Engineer: The surface this nanobody covers is a patch of helices and neighbouring loops on a tRNA-uridine aminocarboxypropyltransferase from Protostomia.

The target is: MYDLTDDFLNLDVFDDDSLSLKSKRATCDRCKRPLSVCWCPYLPRQPLQVQTNIYILQHPFEESRCLRTVPILQNCLEPDKCQVIIGKRFSQTRHPELVSVLTSPNTVLLYPGEDATDISSLATDQTYNLVLLDGTWSQAKGIYCQNSILKTLKKVQIKCDQKSKYVIRTQPCDSALSTLETAAIALATLERQPEIFQTLTHPLVALCNFQLEHGAEEHQSKEYKVEHGLWTKPLPRSVLNRLARRNAQVLYNQ

The starting binder is: EVQLVESGGGVVQPGGSLRLSCAASGSISSGDVLAWYRQAPGKQRELVALIRSPDKTISADSVKGRFTISRVNAKDTVYLQMNSLRPEDTALYYCYMGRRVRGKVVEYWGQGTLVTVSS

Folding the sequences together gives this model.
């Protein structure tokens, strides 16, 4: 049973934290989550072998998000098929290999716009480098605008009729596809293997199920209070202690 | 197989201009990525300017507003217009082409042309 004053803020280290921290949490060395909510058992038995190379330009603030899906993508693929480069500006000096990728004629950027073509229309006899921007829309737009080499890339997008071809998971997010779901649709399309989508999203389903089990336990509109009052800090400590926005990492780090 | 031959390098005073040319030994196609790189003594080779199509060009921040890459008609030639040259622009300048061949990328490099901006 979750102790009612448990562990979401530094100050609860004294009471609920010491109770909840008595057993050092065993964590998975691979995914870094507590074993009880580890998604590694849901990974494919063998890393997927794909021709497409994926490069994720990740906004630095994404590392602090509690529900991250990019590690799932990386762990489903062979080690060199999905590279994550964290930053807002990418230069030849700091990122020579990335700039080499961004100058390649087979590199495409997954980024919406009127000049973006349907990803399903790309030629099938080519191997692609697929670049994704990971972050909120504002963060991704910032990366796009701050790195003019990205503006030279052919832009592709996933059209609505493509999305309806796949089961869309908006949990724990409420609207847009996660980075993992987006990458999975793109990869399934480019590889001409629809089954890739289910393989890549299988661990996501498990992650979402873990969140649903713990989210239902923490309910009663704390999220409204946190979203509206967290900025003001006048909220009672007990309310803040009950819920951080870390529902995604609720068991992993808490 | 493509050969790239640069020309137009030389010695110029600060504030001056040069136009580099790169002739390709075959047709340049719309799928080709064309670029200029440079390497100064003791430094790593760096991208200077890139063109994928007439409306998709970029210049590096260090040369933005001063250098302009272009390609001319089906003359199979890439240019780099270099204005307001500075001593730090002194380098060996290389022409680059990235081309898809049977679904794979093949890279072609020229031998380089020296640009010296002397005080």
């Amino acid at each position: 049973m979750y102790d009612l004053t448990d562990d979401f803020l530094n100050l609860d280290v004294f009471d609920d934290d010491s109770l909840s921290l008595k057993s050092k949490r065993a964590t998975c060395d691979r995914c870094k989550r507590p074993l009880s909510v580890c998604w590694c058992p849901y990974l494919p038995r063998q890393p997927l072998q794909v021709q497409t190379n994926i490069y994720i330009l990740q906004h630095p603030f994404e590392e602090s998000r509690c529900l991250r899906t990019v590690p799932i993508l990386q762990n489903c693929l062979e080690p060199d098929k999905c590279q994550v480069i964290i930053g807002k500006r990418f230069s030849q000096t700091r990122h020579p290999e990335l700039v080499s990728v961004l100058t390649s004629p087979n590199t495409v950027l997954l980024y919406p716009g009127e000049d973006a073509t349907d990803i399903s229309s790309l030629a099938t006899d080519q191997t692609y480098n697929l670049v994704l921007l990971d972050g909120t829309w504002s963060q991704a737009k910032g990366i796009y605008c701050q790195n003019s080499i990205l503006k030279t890339l052919k832009k592709v997008q996933i059209k609505c009729d493509q999305k309806s071809k796949y089961v869309i998971r908006t949990q724990p997010c409420d609207s847009a596809l996660s980075t993992l779901e987006t990458a999975a649709i793109a990869l399934a399309t480019l590889e001409r293997q629809p089954e890739i989508f289910q393989t890549l999203t299988h661990p996501l389903v498990a992650l979402c199920n873990f969140q649903l089990e713990h989210g239902a336990e923490e309910h009663q509109s704390k999220e409204y209070k946190v979203e509206h009052g967290l900025w003001t800090k006048p909220l009672p400590r007990s309310v803040l202690n009950r819920l951080a926005r870390r529902n995604a990492q609720v068991l992993y780090n808490q | 197989e493509v050969q790239l031959v640069e020309s137009g390098g030389g010695v110029v005073q600060p504030g001056g201009s040069l136009r580099l040319s790169c002739a390709a030994s075959g047709s340049i196609s719309s799928g080709d990525v064309l670029a200029w790189y440079r390497q100064a003594p003791g430094k790593q080779r760096e991208l200077v300017a890139l063109i994928r199509s007439p409306d998709k060009t970029i210049s590096a921040d260090s040369v933005k507003g001063r250098f302009t890459i272009s390609r001319v008609n089906a003359k199979d030639t890439v240019y780099l217009q270099m204005n307001s040259l500075r001593p730090e622009d002194t380098a060996l300048y290389y022409c680059y082409m990235g081309r898809r061949v049977r679904g794979k990328v093949v890279e072609y490099w020229g031998q380089g042309t020296l640009v010296t901006v002397s005080s």

Analyst: All structures and binding effects here are computed, not measured. Numbering runs sequentially along each chain, without an antibody scheme. The binder's CDR2 lies against target residues L102 to S104 and the stretch around T152, while CDR1 and CDR3 meet the loop carrying P105.

Engineer: The first round is I58->L, in CDR2, where isoleucine rests against the target's S148, I149 and T152. Is predicted binding stronger or weaker?

Analyst: Stronger, so this becomes the incumbent, the design that substitutions build on. Leucine keeps S148 and I149 but loses T152. The contacts don't explain the gain, though branching farther from the backbone may ease the fit.

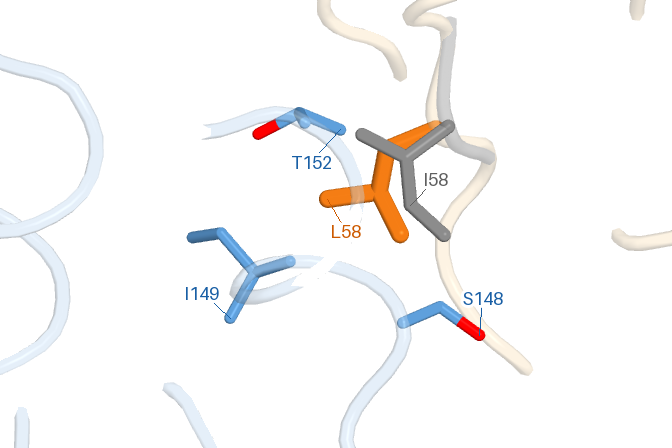
I58->L, with the old side chain gray, the new one orange, and target residues S148, I149 and T152 blue. These views use one predicted model apiece and draw its polar contacts as dashes; the text goes by what most predictions agree on, which may be fewer bonds.

Engineer: The binder's G98, in CDR3, only grazes target P105. Before I order G98->R, is it expected to hurt binding?

Analyst: Yes, severely. The binder can no longer be placed with confidence, perhaps because a long, charged side chain finds no room there.

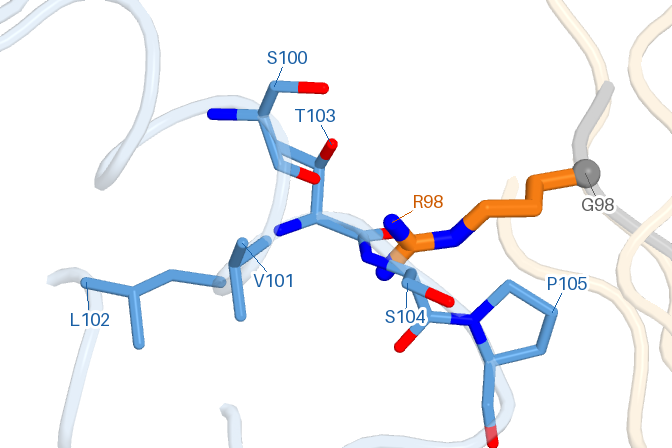
G98->R laid onto the earlier pose, beside target residues S100 to P105.

Engineer: CDR2's K56 forms a salt bridge with target D115 and leans on T152. Would K56->R be a predicted gain or loss?

Analyst: Neither, so lysine stays. Arginine touches T152 and hydrogen-bonds to its backbone, but the salt bridge goes, as does binder R52's contact with target L153. These changes may cancel out.

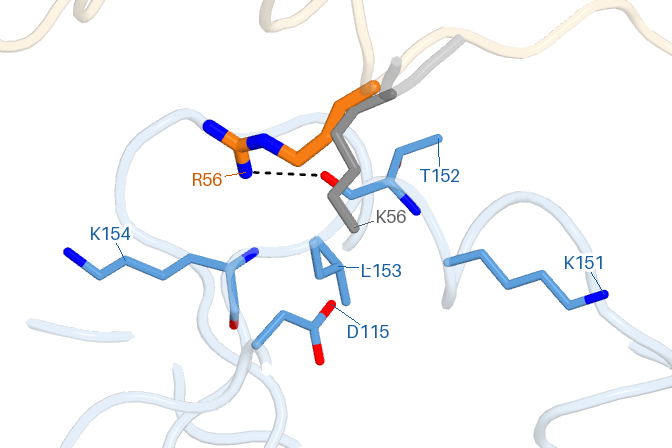
K56->R near target residues D115, T152 and L153.

Engineer: V33->Y replaces a CDR1 valine that sits against target P105. Stronger or weaker in the prediction?

Analyst: Much weaker. The binder adopts a different pose, with the tyrosine against target S36. The ring is probably too large for the space beside P105.

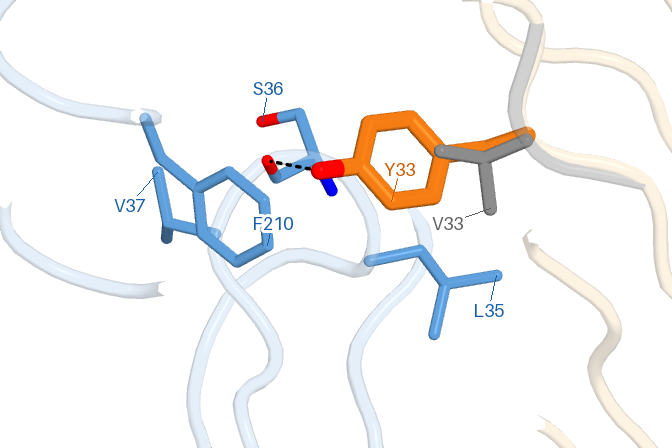
V33->Y, with the old binder laid onto the new pose, near target residues L35, S36, V37 and F210.

Engineer: T57 in CDR2 just brushes target T152. Does T57->Y harm modelled binding?

Analyst: No, it's essentially neutral, and the incumbent stands. Tyrosine also makes only glancing contact with T152, suggesting that this side chain contributes little to the interface.

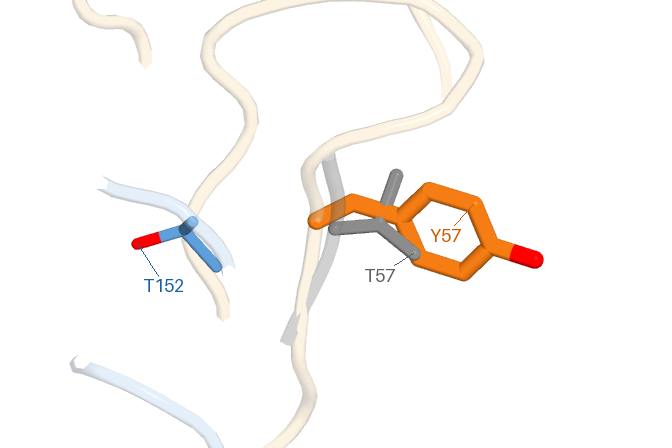
T57->Y beside target residue T152.

Engineer: CDR2's R52 hydrogen-bonds to the target backbone at L102, S104 and T152, and lies against T152 and L153. Is R52->I a gain or a loss?

Analyst: A large predicted loss, with no reliable pose. Isoleucine's side chain cannot donate hydrogen bonds, so it presumably drops the link between those stretches of target backbone.

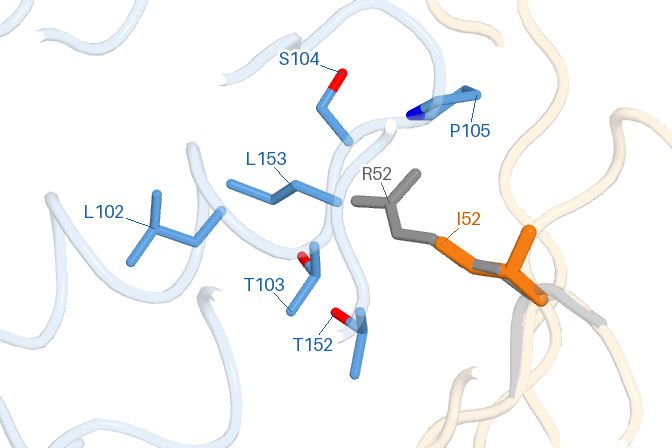
R52->I laid onto the earlier pose, with target residues L102, S104, T152 and L153.

Engineer: L50->V shortens a CDR2 leucine nestled against target T103 and T152. Which word fits its binding, stronger or weaker?

Analyst: Weaker, by a wide computed margin. Valine makes no consistent contact with the target. It is still nonpolar, but probably too short to reach the threonines.

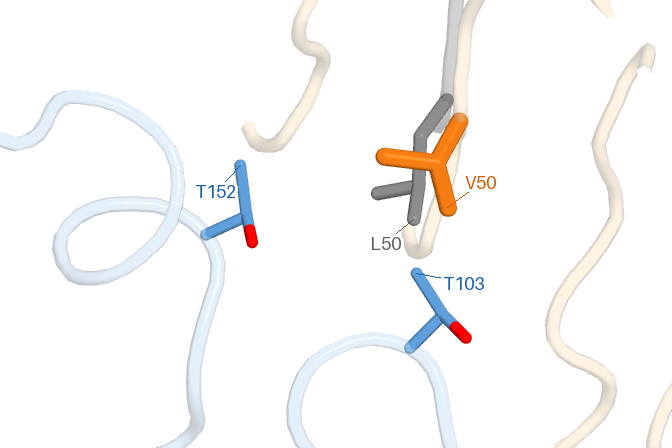
L50->V with target residues T103 and T152.

Engineer: Back to the binder's valine on target P105. Before V33->Q goes on the order sheet, does it hurt?

Analyst: Yes, predicted binding suffers badly, and no dependable pose emerges. Since tyrosine also fails, the proline ring seems to suit a small, nonpolar partner.

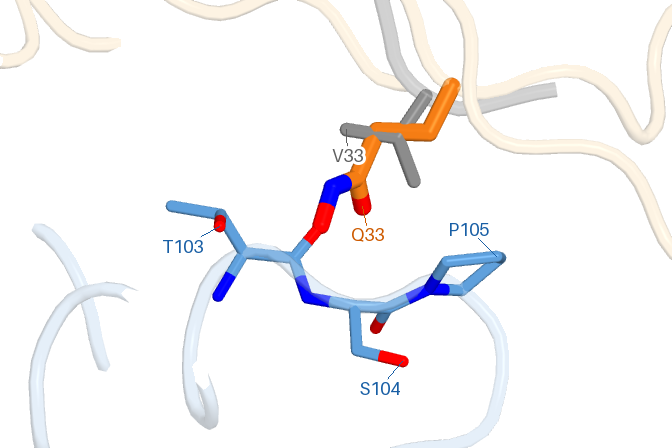
V33->Q with target residues T103, S104 and P105.

Engineer: The incumbent's L58 contacts target S148 and I149. Would L58->E be a gain or a loss?

Analyst: A loss, as modelled. Glutamate keeps both contacts and hydrogen-bonds to S148. Elsewhere, binder E46 meets target Q92, while binder L47 touches target V99 and makes a backbone hydrogen bond to Q92. The cost of partly burying a charge beside I149 may outweigh these additions.

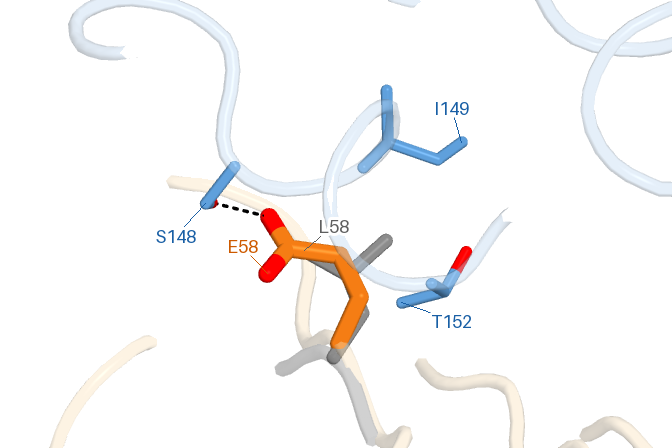
L58->E with target residues S148, I149 and T152.

Engineer: G98->N changes the CDR3 glycine at the edge of target P105. Is binding expected to be stronger or weaker?

Analyst: Far weaker, and the binder's placement is uncertain. Asparagine is much smaller than arginine yet also fails, so there may be no room for a side chain, or the loop may need glycine's backbone freedom.

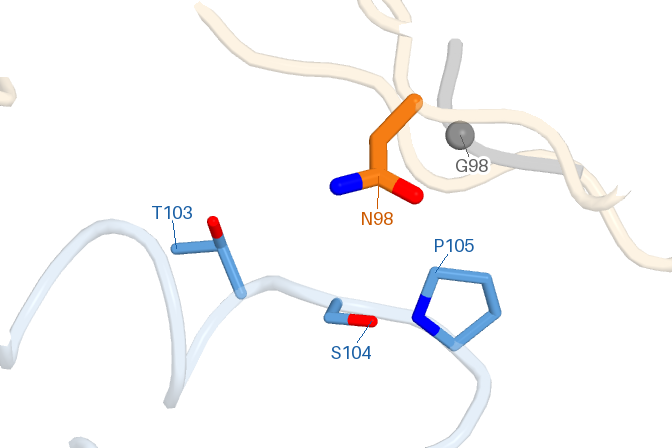
G98->N with target residues T103, S104 and P105.

Engineer: R52->Y puts an aromatic ring where the binder's arginine bonds to target L102, S104 and T152. Does that hurt?

Analyst: Yes, computed binding falls sharply, leaving no trustworthy pose. A rigid ring with a hydroxyl probably cannot reproduce arginine's spread of hydrogen-bond donors.

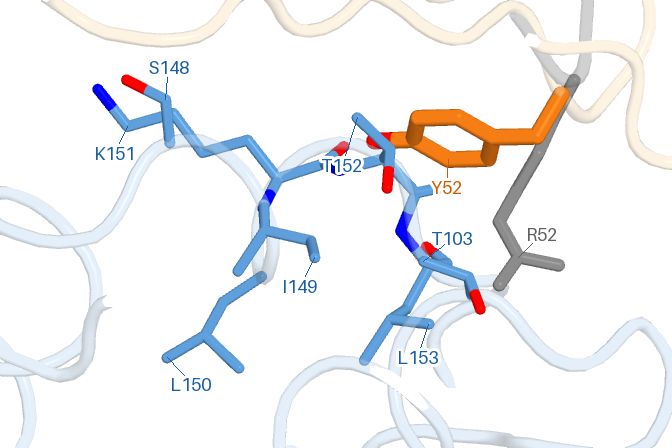
R52->Y laid onto the earlier pose, near target residues T103 and S148 to L153.

Engineer: R52->N swaps the same backbone-binding arginine for a small amide. Gain or loss?

Analyst: A heavy loss in the prediction, again without a settled pose. Asparagine can donate hydrogen bonds, but likely lacks the reach, and it carries no charge.

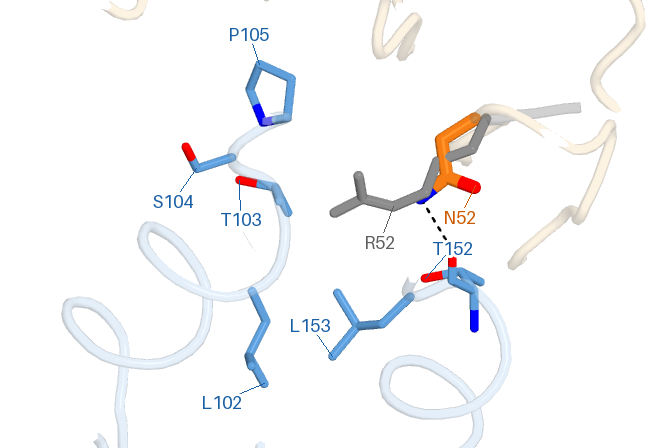
R52->N with target residues L102, S104, T152 and L153.

Engineer: L58->M replaces the binder's leucine on target S148 and I149. Stronger or weaker?

Analyst: Stronger, by prediction, and M58 joins the incumbent. Methionine holds S148 and I149 and also reaches T152. The original isoleucine touches those too, so the advantage may lie in how a flexible, unbranched, nonpolar chain fits the helix.

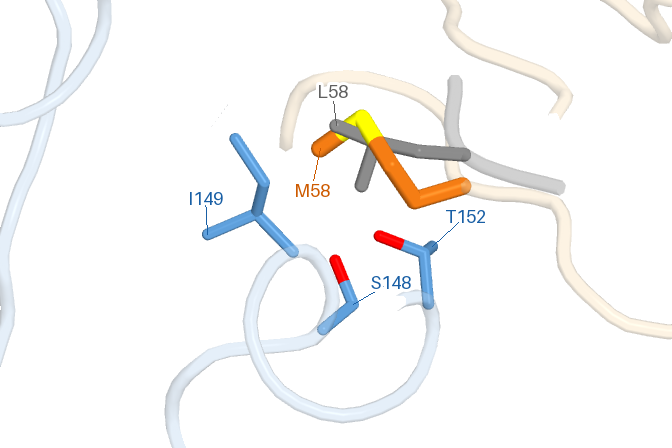
L58->M with target residues S148, I149 and T152.

Engineer: Before I order R52->H, does giving up arginine's bonds to the target backbone for a histidine hurt binding?

Analyst: Yes, the predicted damage is large. The binder shifts to another pose, where histidine hydrogen-bonds to target Y42 and the backbone of L35, and presses against Y42 and F210. It probably cannot span the original site, and new contacts elsewhere need not mean a better design.

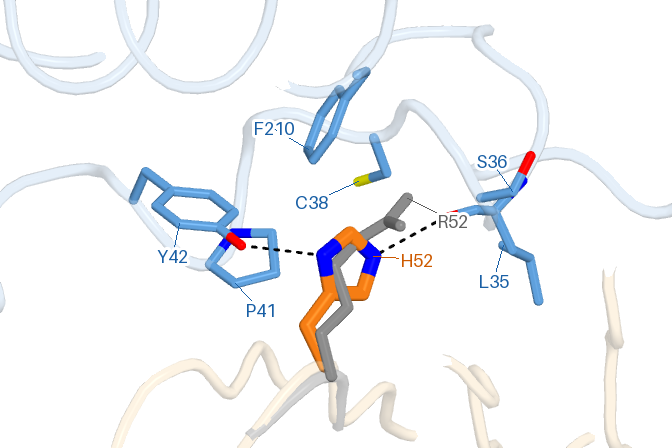
R52->H, with the old binder laid onto the new pose, near target residues L35, Y42 and F210.

Engineer: CDR3's R100 hydrogen-bonds to target Q126 and the backbone of P105, and lies along N106 and Q126. Would R100->V be a gain or a loss?

Analyst: A predicted gain, and it is carried forward. Valine gives up the hydrogen bonds and sits against P105 and Q126. A compact nonpolar group may suit the proline ring, while arginine's bonds may scarcely repay the cost of fixing its long chain and displacing water.

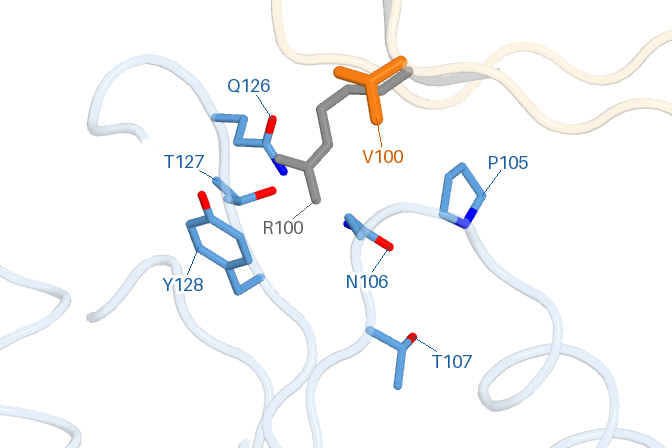
R100->V with target residues P105, N106 and Q126.

Engineer: In this incumbent, binder K56 still pairs with target D115 and touches T152. Is K56->R stronger or weaker here?

Analyst: Neither; modelled binding is about equal, so lysine remains. Arginine again keeps the T152 contact and trades the salt bridge for a hydrogen bond to that residue's backbone, apparently an even exchange.

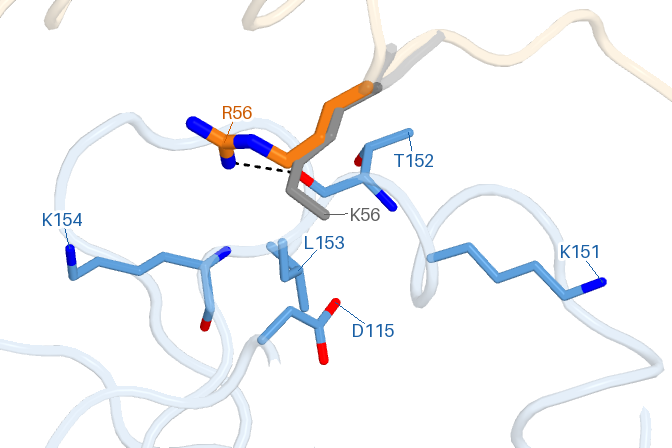
K56->R with target residues D115, T152 and L153.

Engineer: Which design is best overall?

Analyst: The one carrying I58->M, reached through leucine, and R100->V. It is predicted to bind far better than the start, with a confidently modelled interface.

Its sequence is: EVQLVESGGGVVQPGGSLRLSCAASGSISSGDVLAWYRQAPGKQRELVALIRSPDKTMSADSVKGRFTISRVNAKDTVYLQMNSLRPEDTALYYCYMGRVVRGKVVEYWGQGTLVTVSS

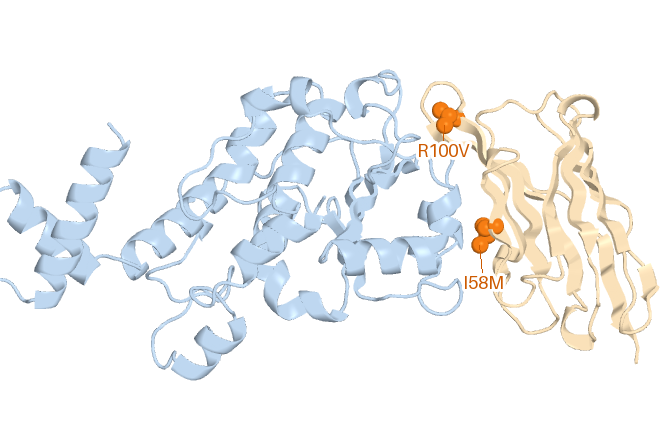
The whole final complex, with the target pale blue, the binder pale orange, and the changed side chains M58 and V100 as orange spheres.

Engineer: So what does this target want from a binder?

Analyst: In CDR2, the predictions favor arginine at 52, bonding to the target backbone at L102, S104 and T152, and leucine at 50, long enough to reach T103 and T152. At 58 they favor a nonpolar chain against the target's S148 and I149, with methionine the best of those tried.

Around target P105, they favor compact valines at binder positions 33 and 100, and glycine at 98. Binder V105 also meets that loop, and framework D61 forms a salt bridge with target R89, though neither is tested by substitution. Binder position 56 accepts lysine or arginine, and 57 threonine or tyrosine.

They argue against replacing R52, shortening L50, putting a larger or polar residue at 33, adding a side chain at 98, or placing a negative charge at 58.